Biochemist: The target is a CdiI immunity protein domain-containing protein from Pseudomonas: MMLKDPFLNVPFDPSLKWFIGVFDVYDREQDLGEELEKYNPNEHADREELIKNYALSLDYLSYRHKYALVEALKCCLSDKDYDFQSLFEIGEGEAASWPRSEWYNLEKPRDFLADVYQFARIIWMEDLQKASLEDPSTW

The starting minibinder is: MEYTREELQKMFDEAKAMLAELKKIERELKDKLDSLGSGDKKKRNAVKHAMHYVESKENDAKDKIYSLKQKLQ

Here is the predicted structure of the unmutated complex.
């Protein structure tokens, strides 16, 4: 399978970081950081807004890319040993930052990604249905 | 594991080519963002999301170029 990156002539990597990378506000504190700071990611209604309007703001991806991401997420959620907390950890010396203190010790990170999965299936339903009629090995 | 000088040079050239392509893509995304009205928040957020991804890849390429330049000296 040789689905390409949406911008570069390299293989697409369907990492879960595609869903949470938007929340890294390093060097964007004055615009994106201020915008995102008003949402507490541990509050149910705010978490929903963060997912629908930011994590899933991936309309530049094709239906095949969306399918690959959703399948990768499904596999991780099915793995009881997968460490979802690690997705939100910033390594020593890494140039990254979160918009609000709650992100540094996010409550129920597995549930966050499970919610991403649930909303992606609703919001991208037509794209995912289109992809499901195809054989990904042909891509 | 040690790389030959030829391998390091190839990696350096590839990283520079990648950075040049990423900068071209970033300019195209900036032009697209400028063409969108302030009331089109969802489309603007998607373009900003793409620009953030591209900028992250630029930083990765710059770091690789710097590291390889040190090894080639």

Structural biologist: The structures are computed, so every effect on binding is a prediction, not a measurement.

Biochemist: What does K42L+A50V do to the binder?

Structural biologist: It is predicted to be severely damaging, leaving no reliable docking arrangement. In the binder's second helix, Lys42 pairs with target Asp59, and Ala50 rests against target Phe7 and Tyr60. Leucine removes a charge and valine may crowd the rings; either could be responsible.

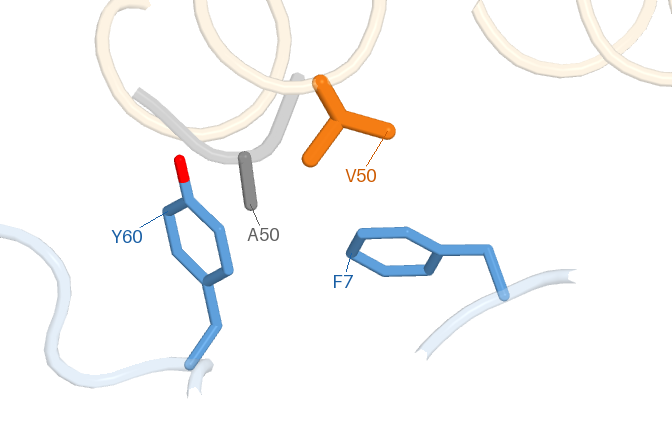
A50V beside target Phe7 and Tyr60, with old side chains gray, new ones orange and target residues blue. Throughout, dashed lines are the polar contacts of just the one model drawn; the text follows the consensus of the predictions, so the two can differ.

Biochemist: And K42R+A50R+Y53R+E55I?

Structural biologist: Heavy damage is predicted, and the placement becomes uncertain. Position 42 stays positive, but arginines replace Ala50 and Tyr53, which both touch the target's hydrophobic Phe7. Isoleucine also cannot keep Glu55's salt bridge to target Arg28.

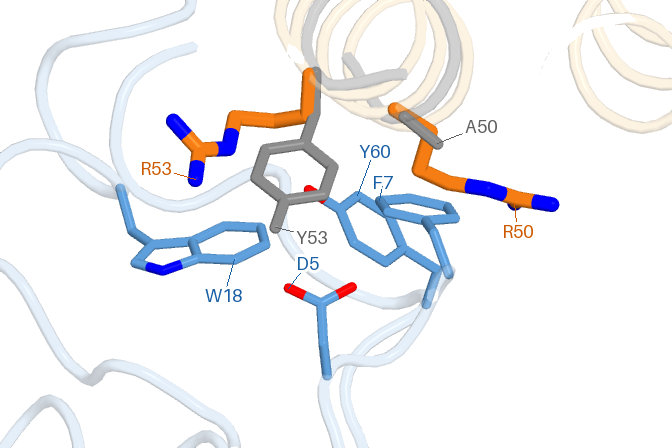
Y53R and A50R with target Asp5, Phe7, Trp18 and Tyr60.

Biochemist: How about A46T+K48R?

Structural biologist: This pair is predicted to be highly advantageous and becomes the parent sequence. Ala46 only grazes the target, whereas threonine settles against its Asp59 and Tyr60. Lys48 has no lasting partner, while arginine forms salt bridges with target Asp31 and Glu35 and leans on Leu32. Both mutations plausibly help by reaching farther.

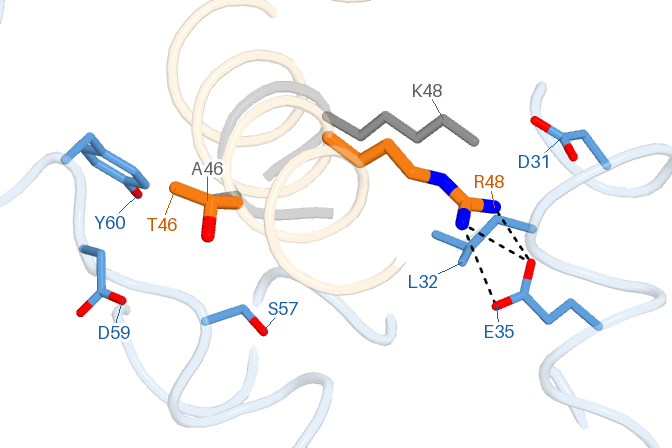
A46T and K48R with target Asp31, Leu32, Glu35, Asp59 and Tyr60.

Biochemist: What happens with K41W?

Structural biologist: It is predicted to be tolerated, with no real change, so the parent sequence stays. Lysine's salt bridge to target Glu49 gives way to tryptophan lying against target Asn53, and binder Arg48 loses Asp31. The new packing may offset the losses.

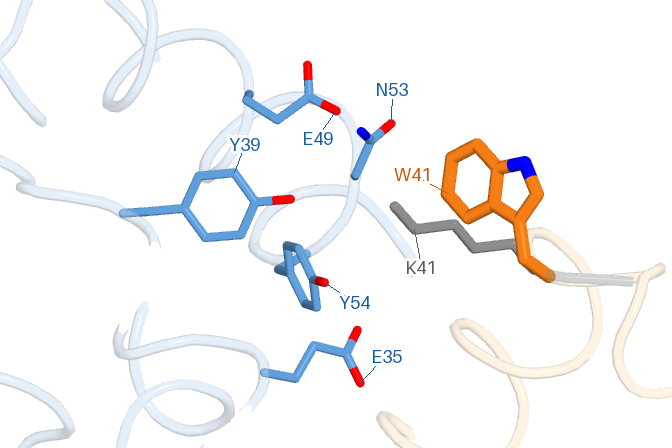
K41W near target Glu49, Asn53 and Tyr54.

Biochemist: What about E21M+L22K+A50G+E55L?

Structural biologist: The prediction is severe damage, with no dependable complex. In the first helix, Glu21 has no regular partner, but lysine puts a charge where Leu22 meets target Leu8. Glycine removes Ala50's methyl and tends to loosen helices, while leucine forfeits Glu55's pairing with target Arg28.

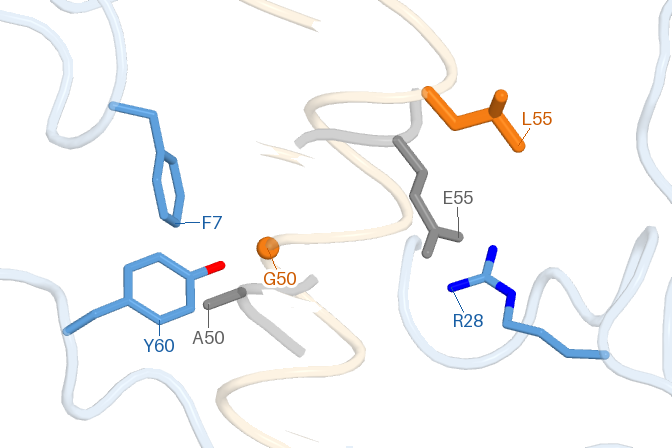
A50G and E55L with target Phe7, Arg28 and Tyr60.

Biochemist: And L22K+K41M+A50V+H52K?

Structural biologist: This too is predicted to be very damaging, and docking is unresolved. Besides repeating L22K and A50V, it removes Lys41's charge and the His52 ring, which touches target Val22 and Arg28 and hydrogen-bonds to Asp24's backbone. No single culprit can be identified.

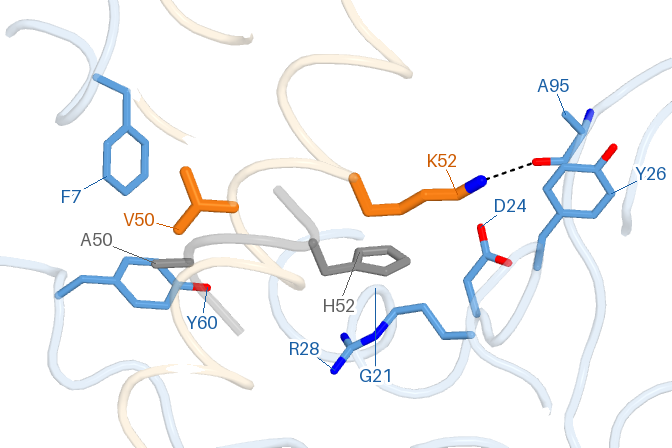
H52K and A50V with target Phe7, Asp24, Arg28 and Tyr60.

Biochemist: How does A50P+Y53G+V54S+E55P fare?

Structural biologist: It is predicted to be deeply damaging, with no trustworthy placement. Prolines and glycine probably disrupt the second helix, just where Ala50, Tyr53 and Val54 cover target Phe7.

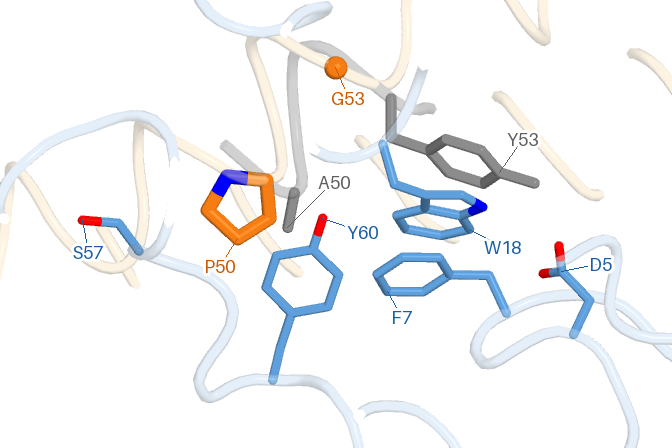
Y53G and A50P, overlaid on the parent's pose, with target Asp5, Phe7, Trp18 and Tyr60.

Biochemist: What does H49Q do?

Structural biologist: That mutation alone is predicted to be strongly damaging. His49 nestles among target Val22, Ser57, Leu58 and Tyr60, hydrogen-bonding to Tyr60 and the Trp18 backbone. Glutamine keeps Val22 and Leu58 and finds the backbone of target Tyr54, but loses the rest. The site seems to need histidine's flat ring and hydrogen-bond geometry.

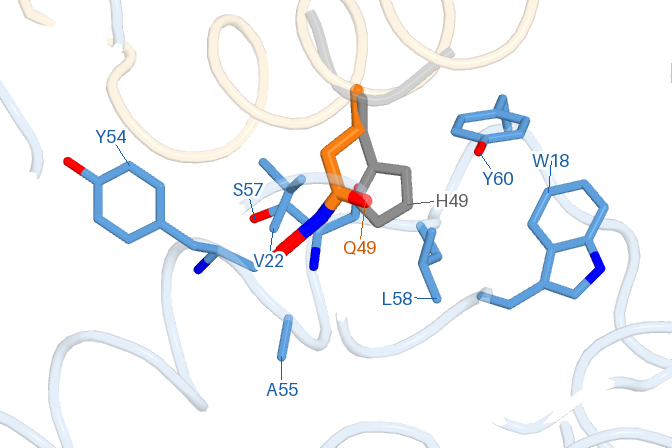
H49Q among target Trp18, Val22, Tyr54, Leu58 and Tyr60.

Biochemist: And M18Q+E21Q+K32E+V47T?

Structural biologist: The set is predicted to be advantageous and becomes the parent sequence. Gln18 touches target Leu8 as methionine does, Gln21 just brushes target Phe7, and positions 32 and 47 stay without lasting partners. Binder Lys41 even loses its salt bridge, so the contacts do not explain the gain.

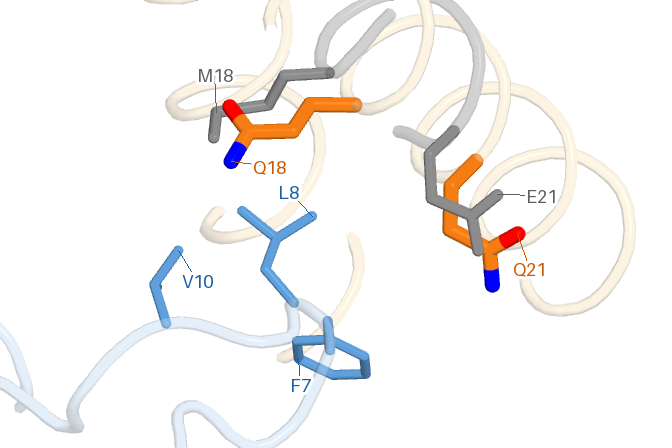
M18Q and E21Q near target Phe7, Leu8 and Val10.

Biochemist: What about T46W+E55Q?

Structural biologist: Major damage is predicted, and the binder has no clear placement. Tryptophan may be too large for Thr46's spot against target Asp59 and Tyr60, though glutamine also removes the charge that pairs Glu55 with target Arg28.

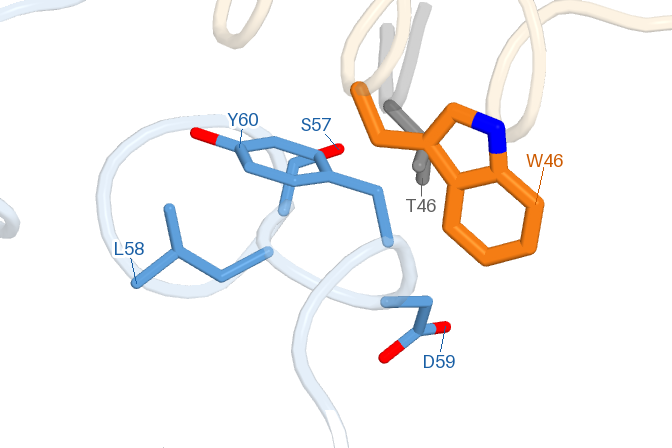
T46W beside target Ser57, Leu58, Asp59 and Tyr60.

Biochemist: How does L22M compare?

Structural biologist: It is predicted to be damaging. Methionine keeps leucine's contact with target Leu8 and adds Phe7, while binder Lys57 also reaches Leu8. These additions do not account for the decline; perhaps the more flexible side chain costs more to hold still.

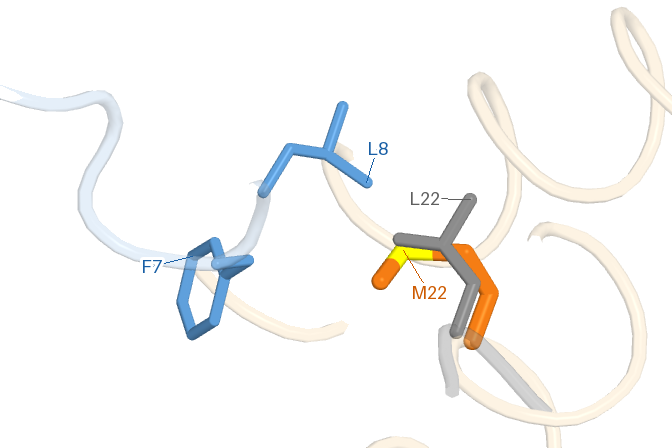
L22M with target Phe7 and Leu8.

Biochemist: And K41E+H49A?

Structural biologist: This mutant is predicted to be badly damaging. Position 41 has no stable partner before or after. Alanine gives up His49's hydrogen bonds and only skims target Ser57 and Tyr60, making that emptied site the likelier cause.

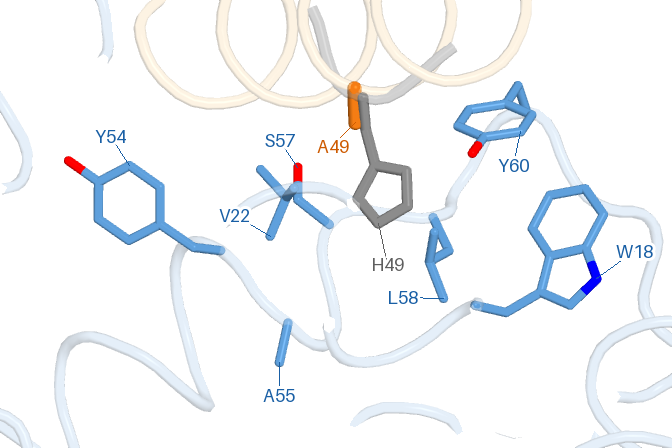
H49A among target Trp18, Val22, Ser57, Leu58 and Tyr60.

Biochemist: What comes of R48F+V54M?

Structural biologist: A strongly damaging effect is predicted. Phenylalanine trades Arg48's salt bridge to target Glu35 for packing on Arg28, Asp31 and Leu32, although binder Arg44 picks up Glu35. Methionine, like Val54, touches target Phe7. Binder His49 loses target Tyr60, so either mutation may disturb that central contact.

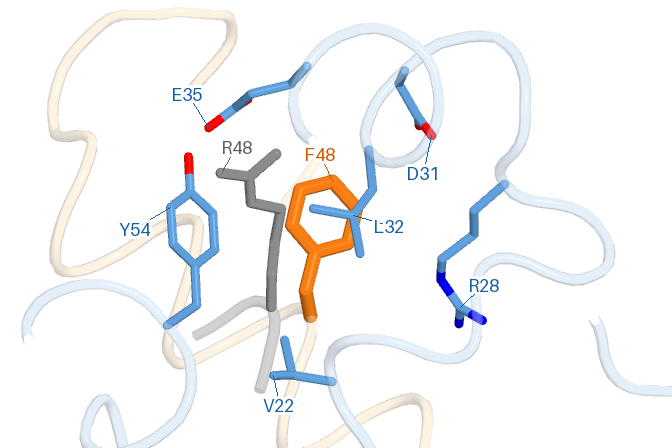
R48F with target Arg28, Asp31, Leu32 and Glu35.

Biochemist: What about L22F+I25R+H49E+A50S?

Structural biologist: It is predicted to be severely damaging, with no credible docking. Glutamate puts a negative charge in His49's snug site, arginine replaces Ile25 against target Phe7, position 22 grows bulkier beside target Leu8, and position 50 turns polar beside target Tyr60. Any could contribute.

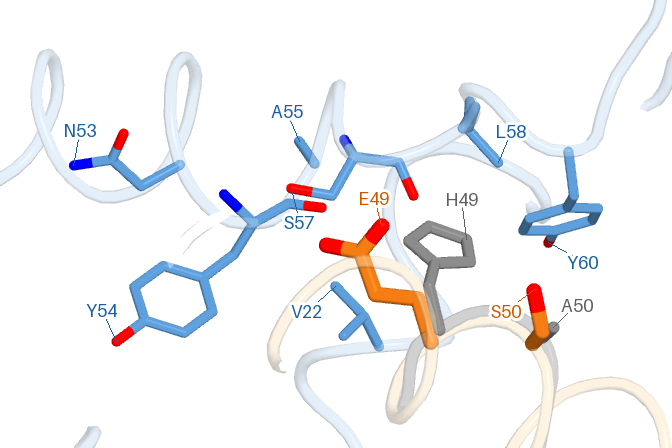
H49E and A50S, overlaid on the parent's pose, with target Val22, Ser57, Leu58 and Tyr60.

Biochemist: And K41A+N45H+R48H+H49S?

Structural biologist: Predictions make this very damaging as well. Position 41 remains unengaged. His45 keeps asparagine's bond to the target's Asn53 backbone and adds hydrogen bonds to Glu35 and Tyr54. His48 bonds to target Asp31 but loses arginine's salt bridge. Ser49 retains target Val22 and Tyr60 but drops Trp18, Ser57 and Leu58. The new bonds apparently cannot compensate.

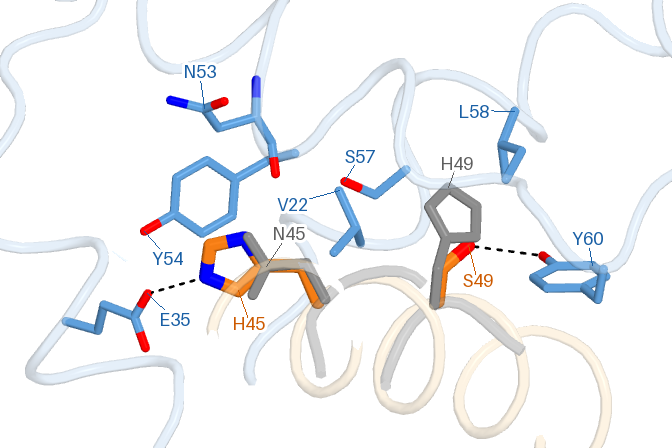
H49S and N45H with target Val22, Glu35, Asn53, Tyr54 and Tyr60.

Biochemist: What does Y53F do?

Structural biologist: It is predicted to be advantageous and is carried forward. Tyrosine hydrogen-bonds to target Asp5 and touches Phe7 and Trp18; phenylalanine instead lies against Lys17, Trp18 and Gly21. Binder His49 gains a bond to the target's Ala55 backbone, and Ala50 regains Phe7, though His52 loses some packing. Dropping the hydroxyl may free the ring to sit better.

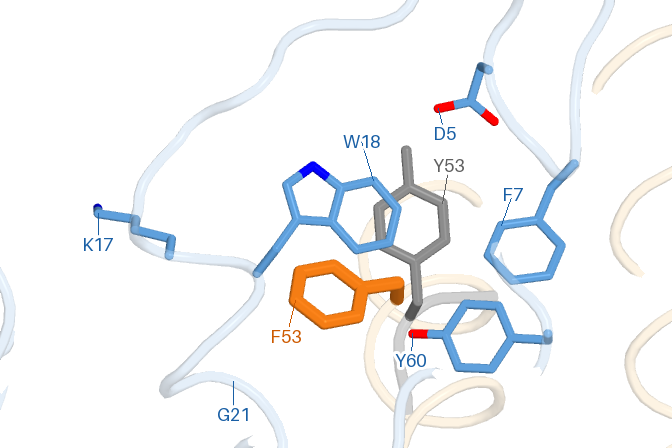
Y53F with target Asp5, Phe7, Lys17, Trp18 and Gly21.

Biochemist: How about N45R+T46G+H49K+K57F?

Structural biologist: Severe damage is predicted, with no convincing complex. Besides replacing His49, it changes Asn45, which contacts target Asn53 and Tyr54, strips Thr46's side chain from target Asp59, and removes the charge that pairs Lys57 with target Asp5.

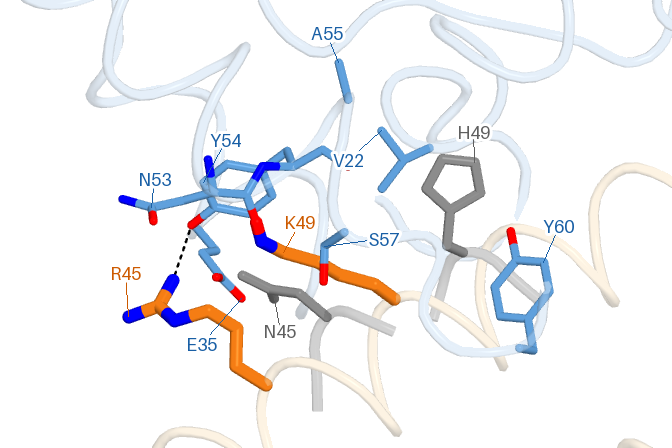
H49K and N45R with target Val22, Asn53, Tyr54 and Tyr60.

Biochemist: And R44K?

Structural biologist: This is predicted to be tolerated, making essentially no difference, and the parent sequence stays. Lysine does not maintain arginine's salt bridge to target Glu35, suggesting that this link is dispensable.

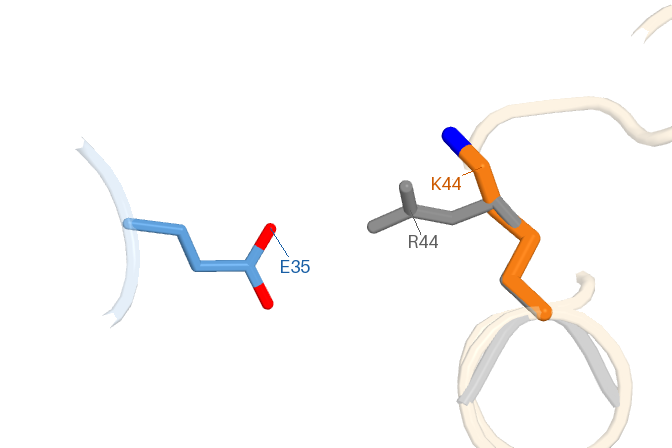
R44K beside target Glu35.

Biochemist: Which design is best overall?

Structural biologist: The one carrying M18Q+E21Q+K32E+A46T+V47T+K48R+Y53F, predicted to be far better than the start, with a confidently modeled interface: MEYTREELQKMFDEAKAQLAQLKKIERELKDELDSLGSGDKKKRNTTRHAMHFVESKENDAKDKIYSLKQKLQ

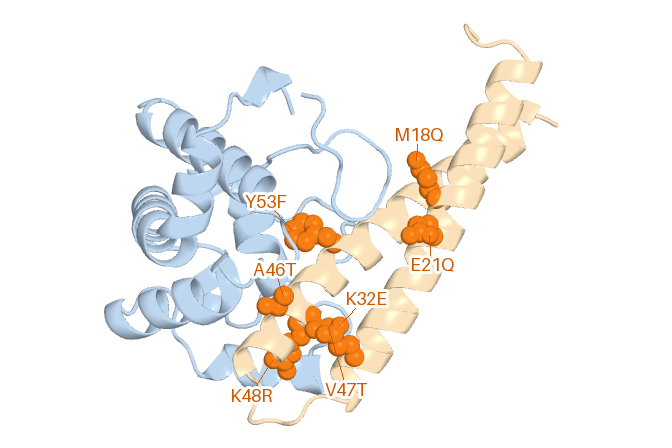
The final complex, with the target pale blue, the binder pale orange and side chains differing from the start as orange spheres.

Biochemist: So what does this target want from a binder?

Structural biologist: The predictions favor a second helix centered on His49, packed among target Val22, Leu58 and Tyr60 and hydrogen-bonded there. Every mutant replacing it fares much worse, including H49Q alone. Nearby, they favor phenylalanine over tyrosine at 53, against target Trp18 and Gly21, and the combination of Thr46 by target Asp59 with Arg48 reaching the acidic Asp31 and Glu35.

Binder Ala50, Val54 and Ile25 provide nonpolar cover for target Phe7, and leucine is preferred to methionine at 22, against Leu8. Asn45, His52 and Lys57 add polar contacts, while the salt bridges from 41 and 44 appear optional.

The predictions argue against helix breakers, charges on the hydrophobic patch, great bulk at 46 and replacing Ala50, although those warnings all come from combined mutations. Extra contacts alone do not guarantee better predicted binding.